Biochemist: What surface does this nanobody cover on its target, a DUF2849 domain-containing protein from Acetobacteraceae?

The target sequence: MKRAIRIGAGEALVLTANRLLDGHIVWRDASGAWQRSIAHAAILAPENYESALENAIQSAQKDGVVGIYEVVVRPAKVAEPVSVRERIRAFGPTVHPQFATELDA

The starting nanobody: QVQLQESGGGLVQAGGSLRLSCTYSGQISSIDVLGWFRQAPGKERETVATIARKDGLTQYADAVKGRFTISRDNAKDTVYLEMNSLKPEDTAVYYCASARFTDYGLPFTNWGQGTQVTVSS

The two are predicted to dock like this:
């Protein structure tokens, strides 16, 4: 099943969801665990992220998360979402680059 | 706006069972998760169980795992809490609530009036 997302040159993907019990935003790491910080998110290639997404969805009940989806990011030491909505999910309402030190972990 | 109405509370002996119901109405498409919460006298409100409205994924607080079951019937716009093996410490006002995805998380912003559950020893 193919979703129509725009992935630019040099961009990659991470997986995000919300914890079902408390609603917190989480990001899936390379081990398949869900972390509060996007800094721990596994960076997925545009060519083959879909198996990771399917695995995450199949594990959702066990992991206690809801609303799993992919987020386009610019790869860096800390992945940076390309859309404003996803930057807010990752870093909070103050996602302007000059305030990034507030969110460094 | 989402409206929620609980029912099914009452007095039950320890070890007994009770089923709570919560009907929801209004902007149902804005409901992503439904939950049961409880508040005992002098204590803070706590999460009991949550369920995703569309796909039925569930989660439970540790204190109720194996004893309580949350379920929903989307045709009846109703969420249930089946409570078994009740203990006196389960005595509380039980609230139904709904949440929708936001840019900051999944906050529960719509609440019912509550229904009293009393478990006697």

Structural biologist: It covers target strand and loop residues around N18, L20, L21 and G23, a patch at A60, Q61 and V66, and helical R85 and I88 with nearby P93. Numbering is sequential along each chain, without an antibody scheme. Every structure and binding outcome here is computed rather than measured. Each mutant is compared with the baseline, the best design so far.

Biochemist: Imagine the starting binder with D103V/G105I. How would its affinity compare?

Structural biologist: Much lower, by prediction. In the binder's CDR3, D103 forms a salt bridge with target R85, and G105 grazes N18, G23 and I25. The mutant has no reliable pose. Isoleucine may crowd that surface, but I can't separate its effect from valine's.

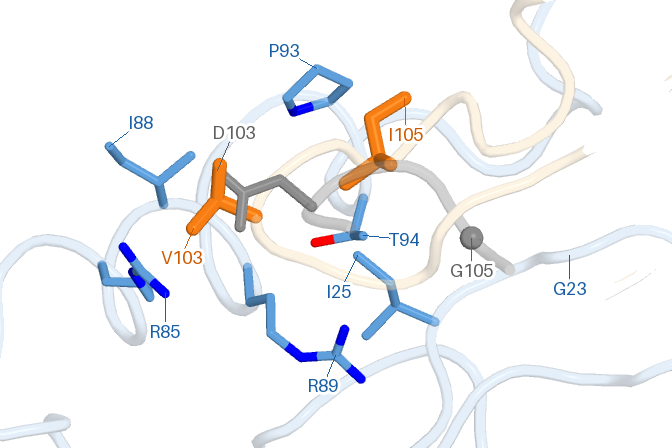
D103V/G105I near target G23, I25 and R85, with old side chains gray, new ones orange and target residues blue. Each close-up shows one of several predicted models, with close polar atoms joined by dashes; some don't hold up in repeat predictions, and the text doesn't count them.

Biochemist: Is the effect of F101G/L106V positive, negative or null?

Structural biologist: Strongly negative in the prediction. In CDR3, F101 rests against target N18 and V66, while L106 meets N18 and G23 and hydrogen-bonds to G23, backbone to backbone. Both mutations remove hydrophobic surface, which may be why no convincing complex emerges.

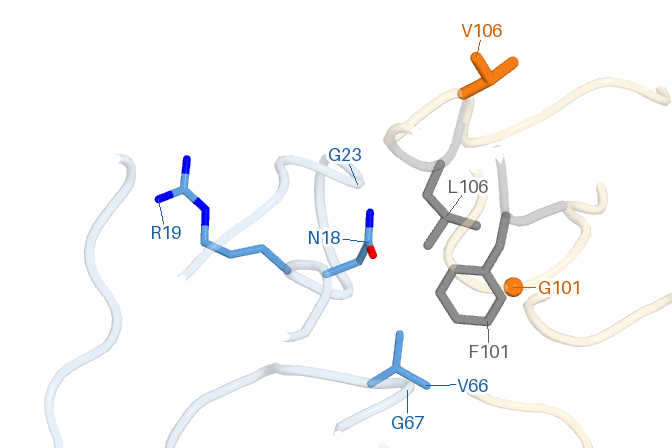
F101G/L106V beside target N18, G23 and V66.

Biochemist: Would I regret ordering T50Y/G105S?

Structural biologist: Probably; predicted binding gets far worse. T50, in CDR2, nestles against target L20 and hydrogen-bonds to its backbone. Tyrosine may be too large there, and serine adds a side chain at binder position 105, but the new contacts are too uncertain to tell.

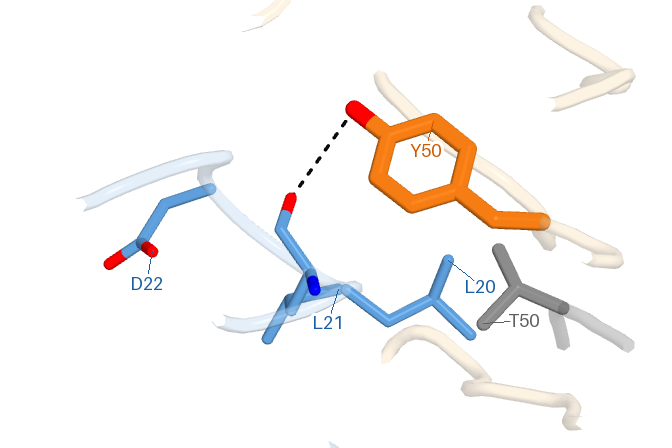
T50Y beside target L20, L21 and D22.

Biochemist: What does I51N/D103E do to the bound state?

Structural biologist: It is predicted to stabilise it, and both mutations enter the baseline. I51, in CDR2, only brushes target L20, and N51 has no steady contact. E103 exchanges the R85 salt bridge for packing against target I88, perhaps helped by its extra methylene. Binder T58 also loses a hydrogen bond to target Q61, so the contacts don't readily explain the gain.

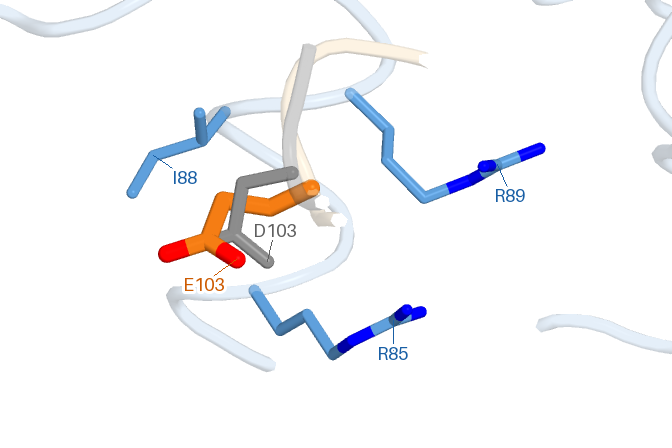
D103E with target R85, I88 and R89.

Biochemist: Would you class L57S/E103Y as enhancing, neutral or detrimental?

Structural biologist: Severely detrimental, as modelled. Binder L57, in CDR2, lies against target Q61, and E103 against I88; their replacements can't be placed confidently. Serine gives up leucine's nonpolar surface and tyrosine brings a large ring, so either could contribute.

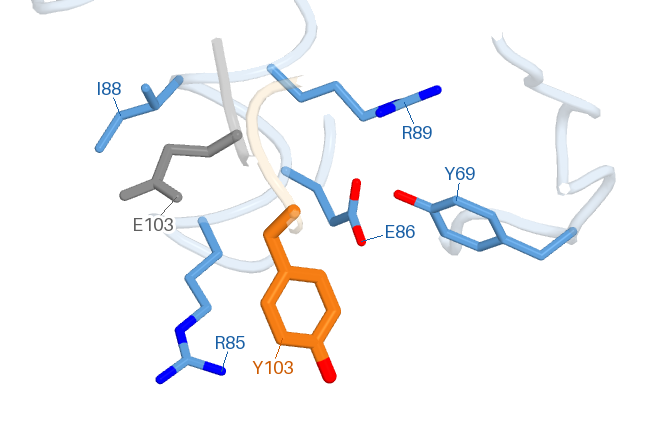
E103Y among target Y69, R85, I88 and R89.

Biochemist: Is T50N/G105Y likely to make the binder stickier?

Structural biologist: No, it is expected to be much less sticky, with no dependable pose. Asparagine can donate hydrogen bonds, but may miss threonine's geometry against the target L20 backbone. Tyrosine also needs far more room than glycine beside target G23.

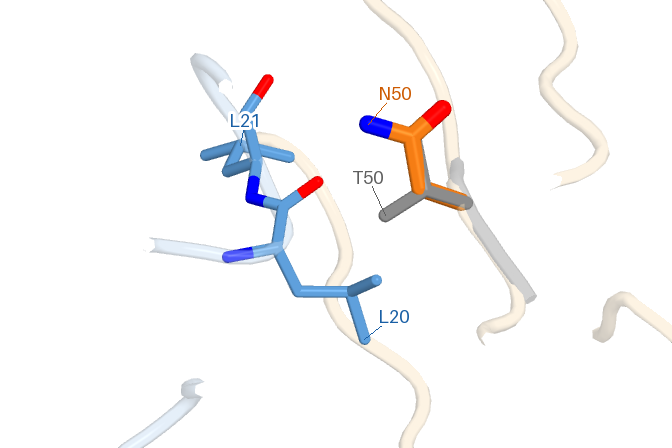
T50N laid onto the baseline's pose, near target L20 and L21.

Biochemist: Suppose the only difference from the baseline is L57R/A99R. How does affinity compare?

Structural biologist: Predicted affinity is far lower. L57 contacts target Q61, whereas A99, in CDR3, has no consistent target partner. Long, charged arginines might disturb the packing or the loop's shape, though no trustworthy pose shows how.

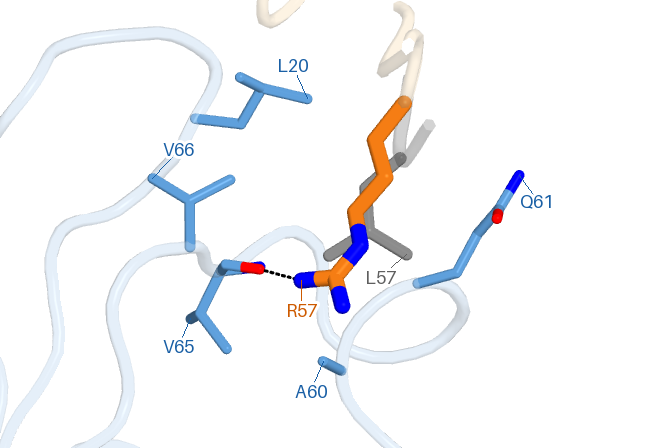
L57R near target A60, Q61 and V66.

Biochemist: Is A52L/T102W positive, negative or null for affinity?

Structural biologist: Negative, by a large computed margin. A52, in CDR2, sits against target V66, and T102, in CDR3, skims R85 and R89. Both replacements are much bulkier and might not fit, but the mutant's placement is unresolved.

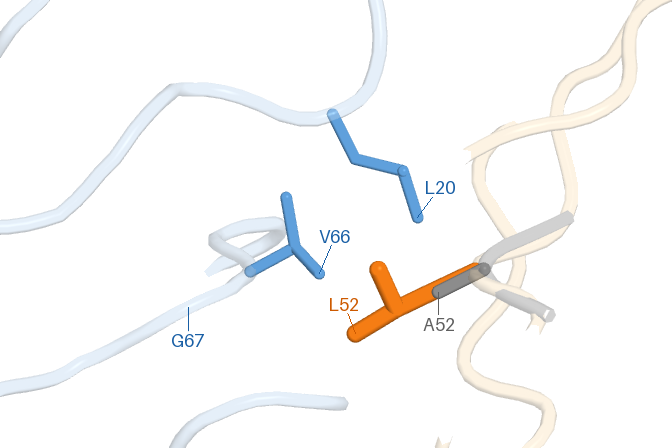
A52L overlaid on the baseline's pose, with target L20, V66 and G67.

Biochemist: Is L57E/G105A an order I'd regret?

Structural biologist: Probably, since modelled binding falls sharply and no clear pose remains. Glutamate puts charge where leucine meets target Q61. Even alanine's methyl might be too much where G105 approaches target N18, G23 and I25, although this pair doesn't isolate that.

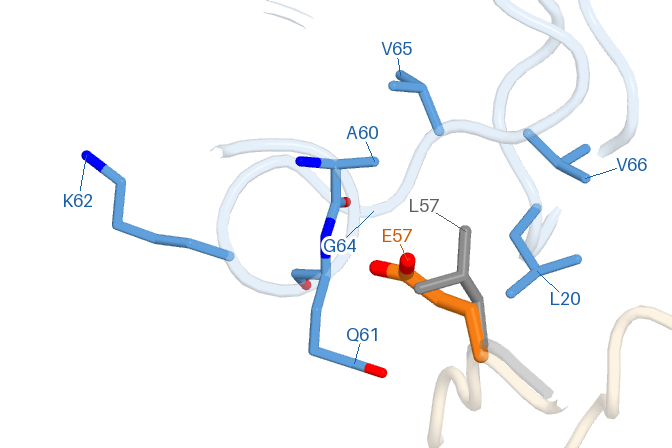
L57E placed on the baseline's pose, near target Q61, K62 and V66.

Biochemist: How would you characterise the impact of E103A/L106M on the bound state?

Structural biologist: The predicted complex is stabilised, so this becomes the baseline, with N51 retained. A103 still contacts target I88, suggesting that a charge is unnecessary there. M106 keeps leucine's packing against target N18 and G23 and the backbone bond to G23, and also reaches L20. Its flexible, unbranched chain may fit better, though either mutation could supply the gain.

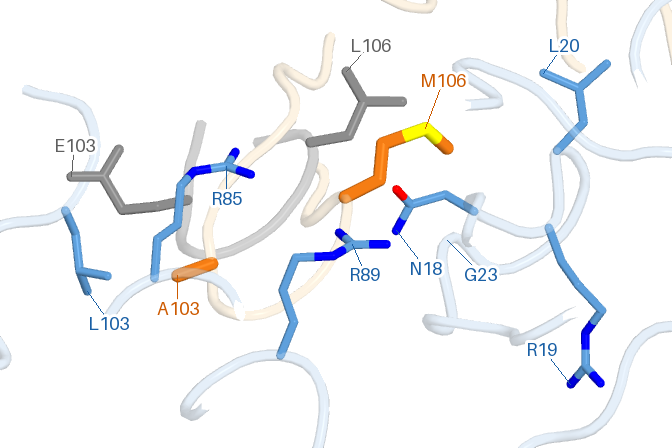
E103A/L106M with target N18, L20, G23 and R85.

Biochemist: Is F101K/M106Q enhancing, neutral or detrimental?

Structural biologist: Highly detrimental, according to the prediction. Binder F101 now covers target N18, V66 and G67, with M106 alongside on N18, L20 and G23. The mutant finds no convincing arrangement, plausibly because lysine and glutamine are costlier to remove from water.

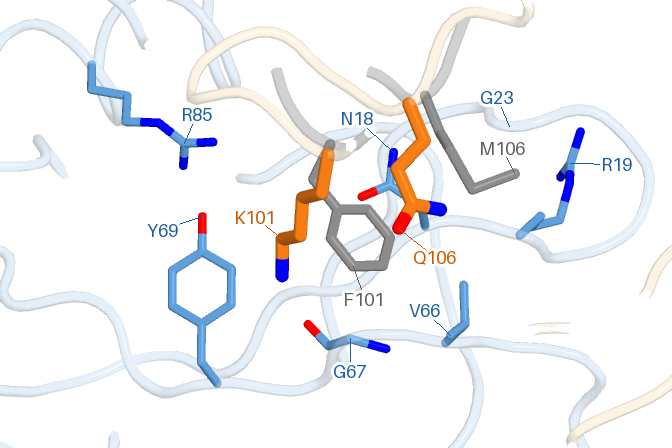
F101K/M106Q superimposed on the baseline's pose, beside target N18, G23 and V66.

Biochemist: Would F101I/A103Y make it stickier?

Structural biologist: No, it is predicted to be less sticky. I101 keeps target V66 but loses N18 and G67. Y103 leaves I88 for target R85 and E86, with a backbone hydrogen bond to R89. Binder Q59 gains contact with target G64 and a hydrogen bond to the Q61 backbone, while M106 loses its backbone bond to G23. The new contacts apparently don't repay the losses.

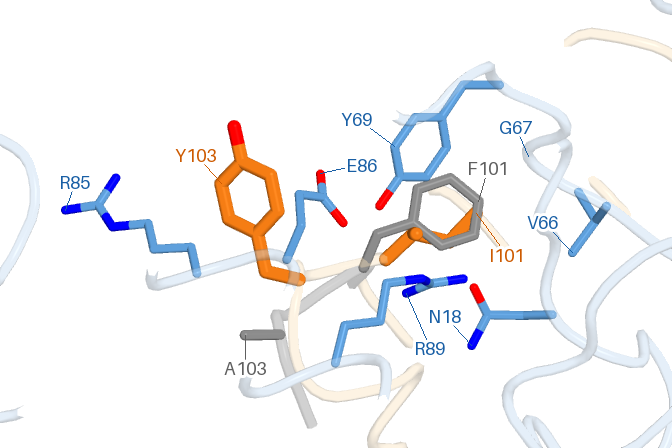
F101I/A103Y among target N18, V66, R85, E86 and R89.

Biochemist: Picture the baseline with L57M/Y104F. Where does its affinity land?

Structural biologist: Lower, as computed. M57 adds target L20 to leucine's A60, Q61 and V66, and binder Q59 again gains the G64 contact and Q61 bond. In CDR3, F104 keeps target I88 and P93 but loses target L103. The tyrosine hydroxyl may matter, or methionine's flexibility may carry a cost; the contacts don't settle it.

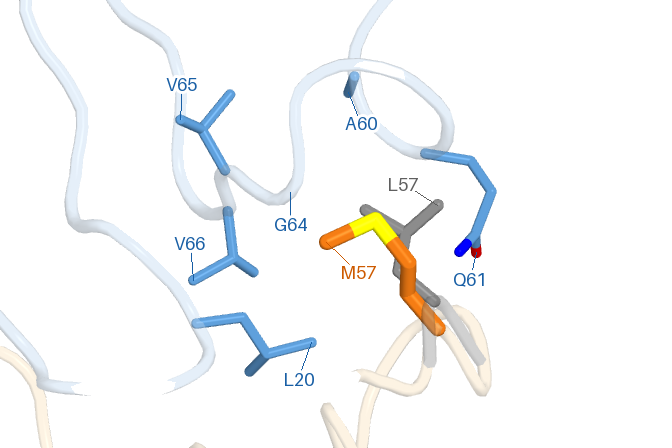
L57M beside target L20, A60, Q61 and V66.

Biochemist: And L57F/F101L: positive, negative or null?

Structural biologist: The predicted effect is negative. F57 loses target V66, and L101 loses G67. Binder T47 and M106 also lose their hydrogen bonds to the backbones of target L21 and G23. Although binder Q59 gains Q61 and G64, and T102 gains a backbone bond to R89, the result suggests that shape matters as well as hydrophobicity.

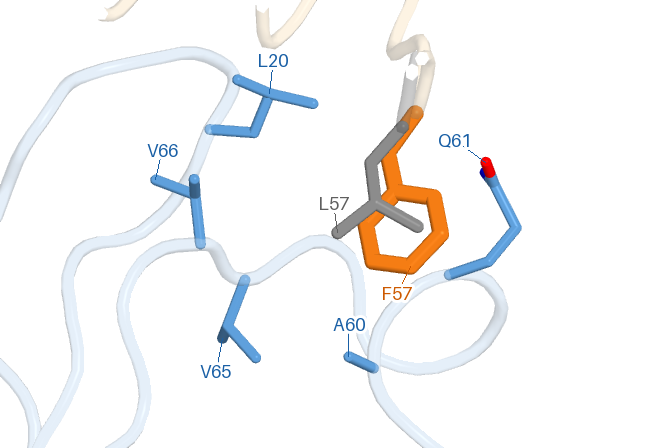
L57F with target A60, Q61 and V66.

Biochemist: Binding-wise, would I regret T102G/M106L?

Structural biologist: Probably; it is expected to bind far worse. Restoring leucine removes the contact with target L20 but preserves the G23 bond. G102 trades threonine's glancing contacts for a backbone hydrogen bond to target R89, and binder Q59 picks up G64. Glycine may loosen CDR3, so I wouldn't blame leucine alone.

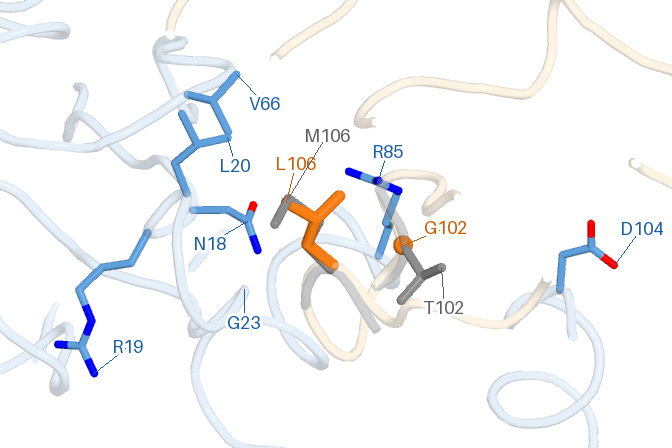
T102G/M106L near target N18, L20, G23, R85 and D104.

Biochemist: How does the bound state respond to L57I/Y104V?

Structural biologist: It is greatly destabilised in the prediction. Binder I57 retains only target A60, and V104 only P93. Binder T47 and T50 also lose their hydrogen bonds to the target's L21 and L20 backbone. These beta-branched replacements seem unable to span the same surfaces.

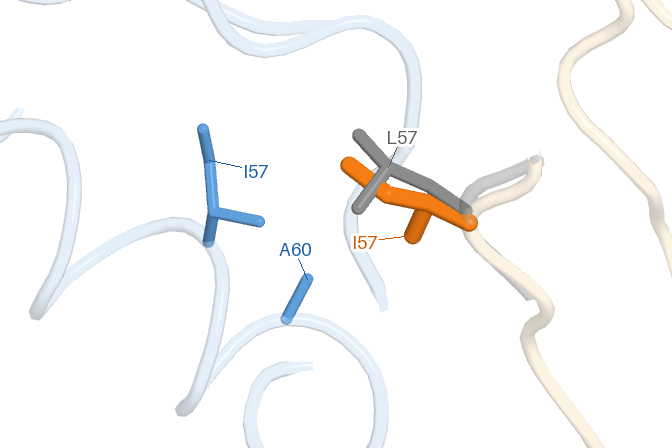
Binder L57I, with the old binder laid onto the new pose, beside the target's own I57 and A60.

Biochemist: Is F101L/G105D likely to be stickier?

Structural biologist: No, far less sticky by prediction. L101 holds target N18 but loses V66 and G67. D105 only grazes target N18, G23 and I25, perhaps leaving its charge poorly satisfied. Binder A103 also comes away from target I88, while Q59 gains G64.

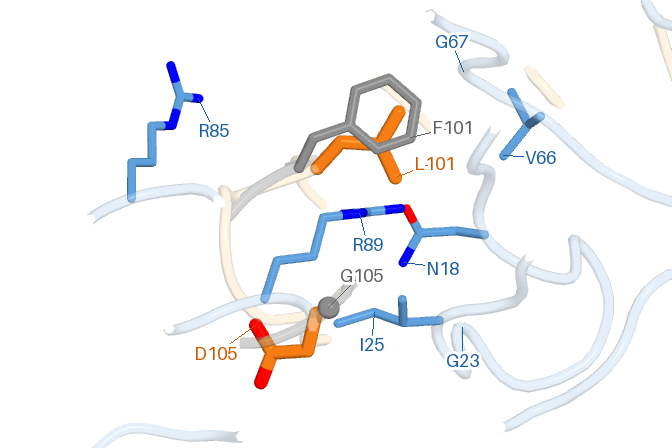
F101L/G105D with target N18, G23, I25 and V66.

Biochemist: Which design comes out best overall?

Structural biologist: The one carrying I51N/D103A/L106M relative to the start. It is predicted to bind far better than the starting nanobody, with moderate confidence in its interface.

Its sequence: QVQLQESGGGLVQAGGSLRLSCTYSGQISSIDVLGWFRQAPGKERETVATNARKDGLTQYADAVKGRFTISRDNAKDTVYLEMNSLKPEDTAVYYCASARFTAYGMPFTNWGQGTQVTVSS

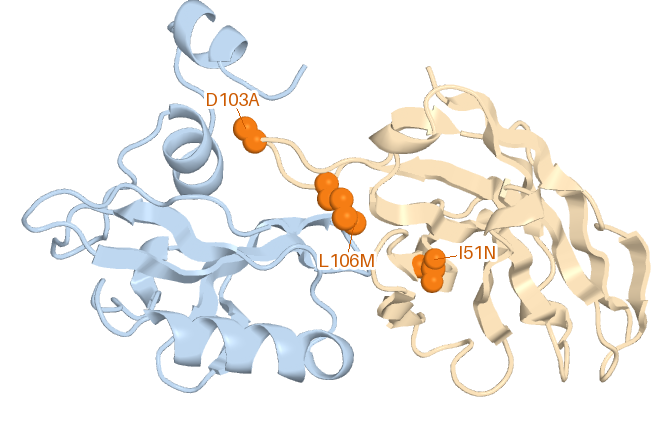
The whole final complex, with the target pale blue, the binder pale orange and the I51N/D103A/L106M side chains as orange spheres.

Biochemist: So what does this target want from a binder?

Structural biologist: The predictions favor close packing around target L20 and L21, supplied by binder V33 in CDR1, framework T47, and T50 and Q59 in CDR2, with T47 and T50 also hydrogen-bonding to the target backbone. They favor leucine at binder position 57 against A60, Q61 and V66, beside the backbone bond from binder T58 to Q61.

In CDR3, they favor phenylalanine at 101 over target N18, V66 and G67, tyrosine at 104 across I88, P93 and L103, and methionine at 106 reaching L20 while its backbone pairs with G23. Alanine suffices at binder position 103, where the original salt bridge appears dispensable. N51 comes along without a demonstrated role.

They argue against enlarging binder T50, A52 or G105, placing polar or charged side chains at 57, 101 or 106, and trimming the aromatics at 101 and 104. Because the mutations come in pairs, each of those preferences remains an inference.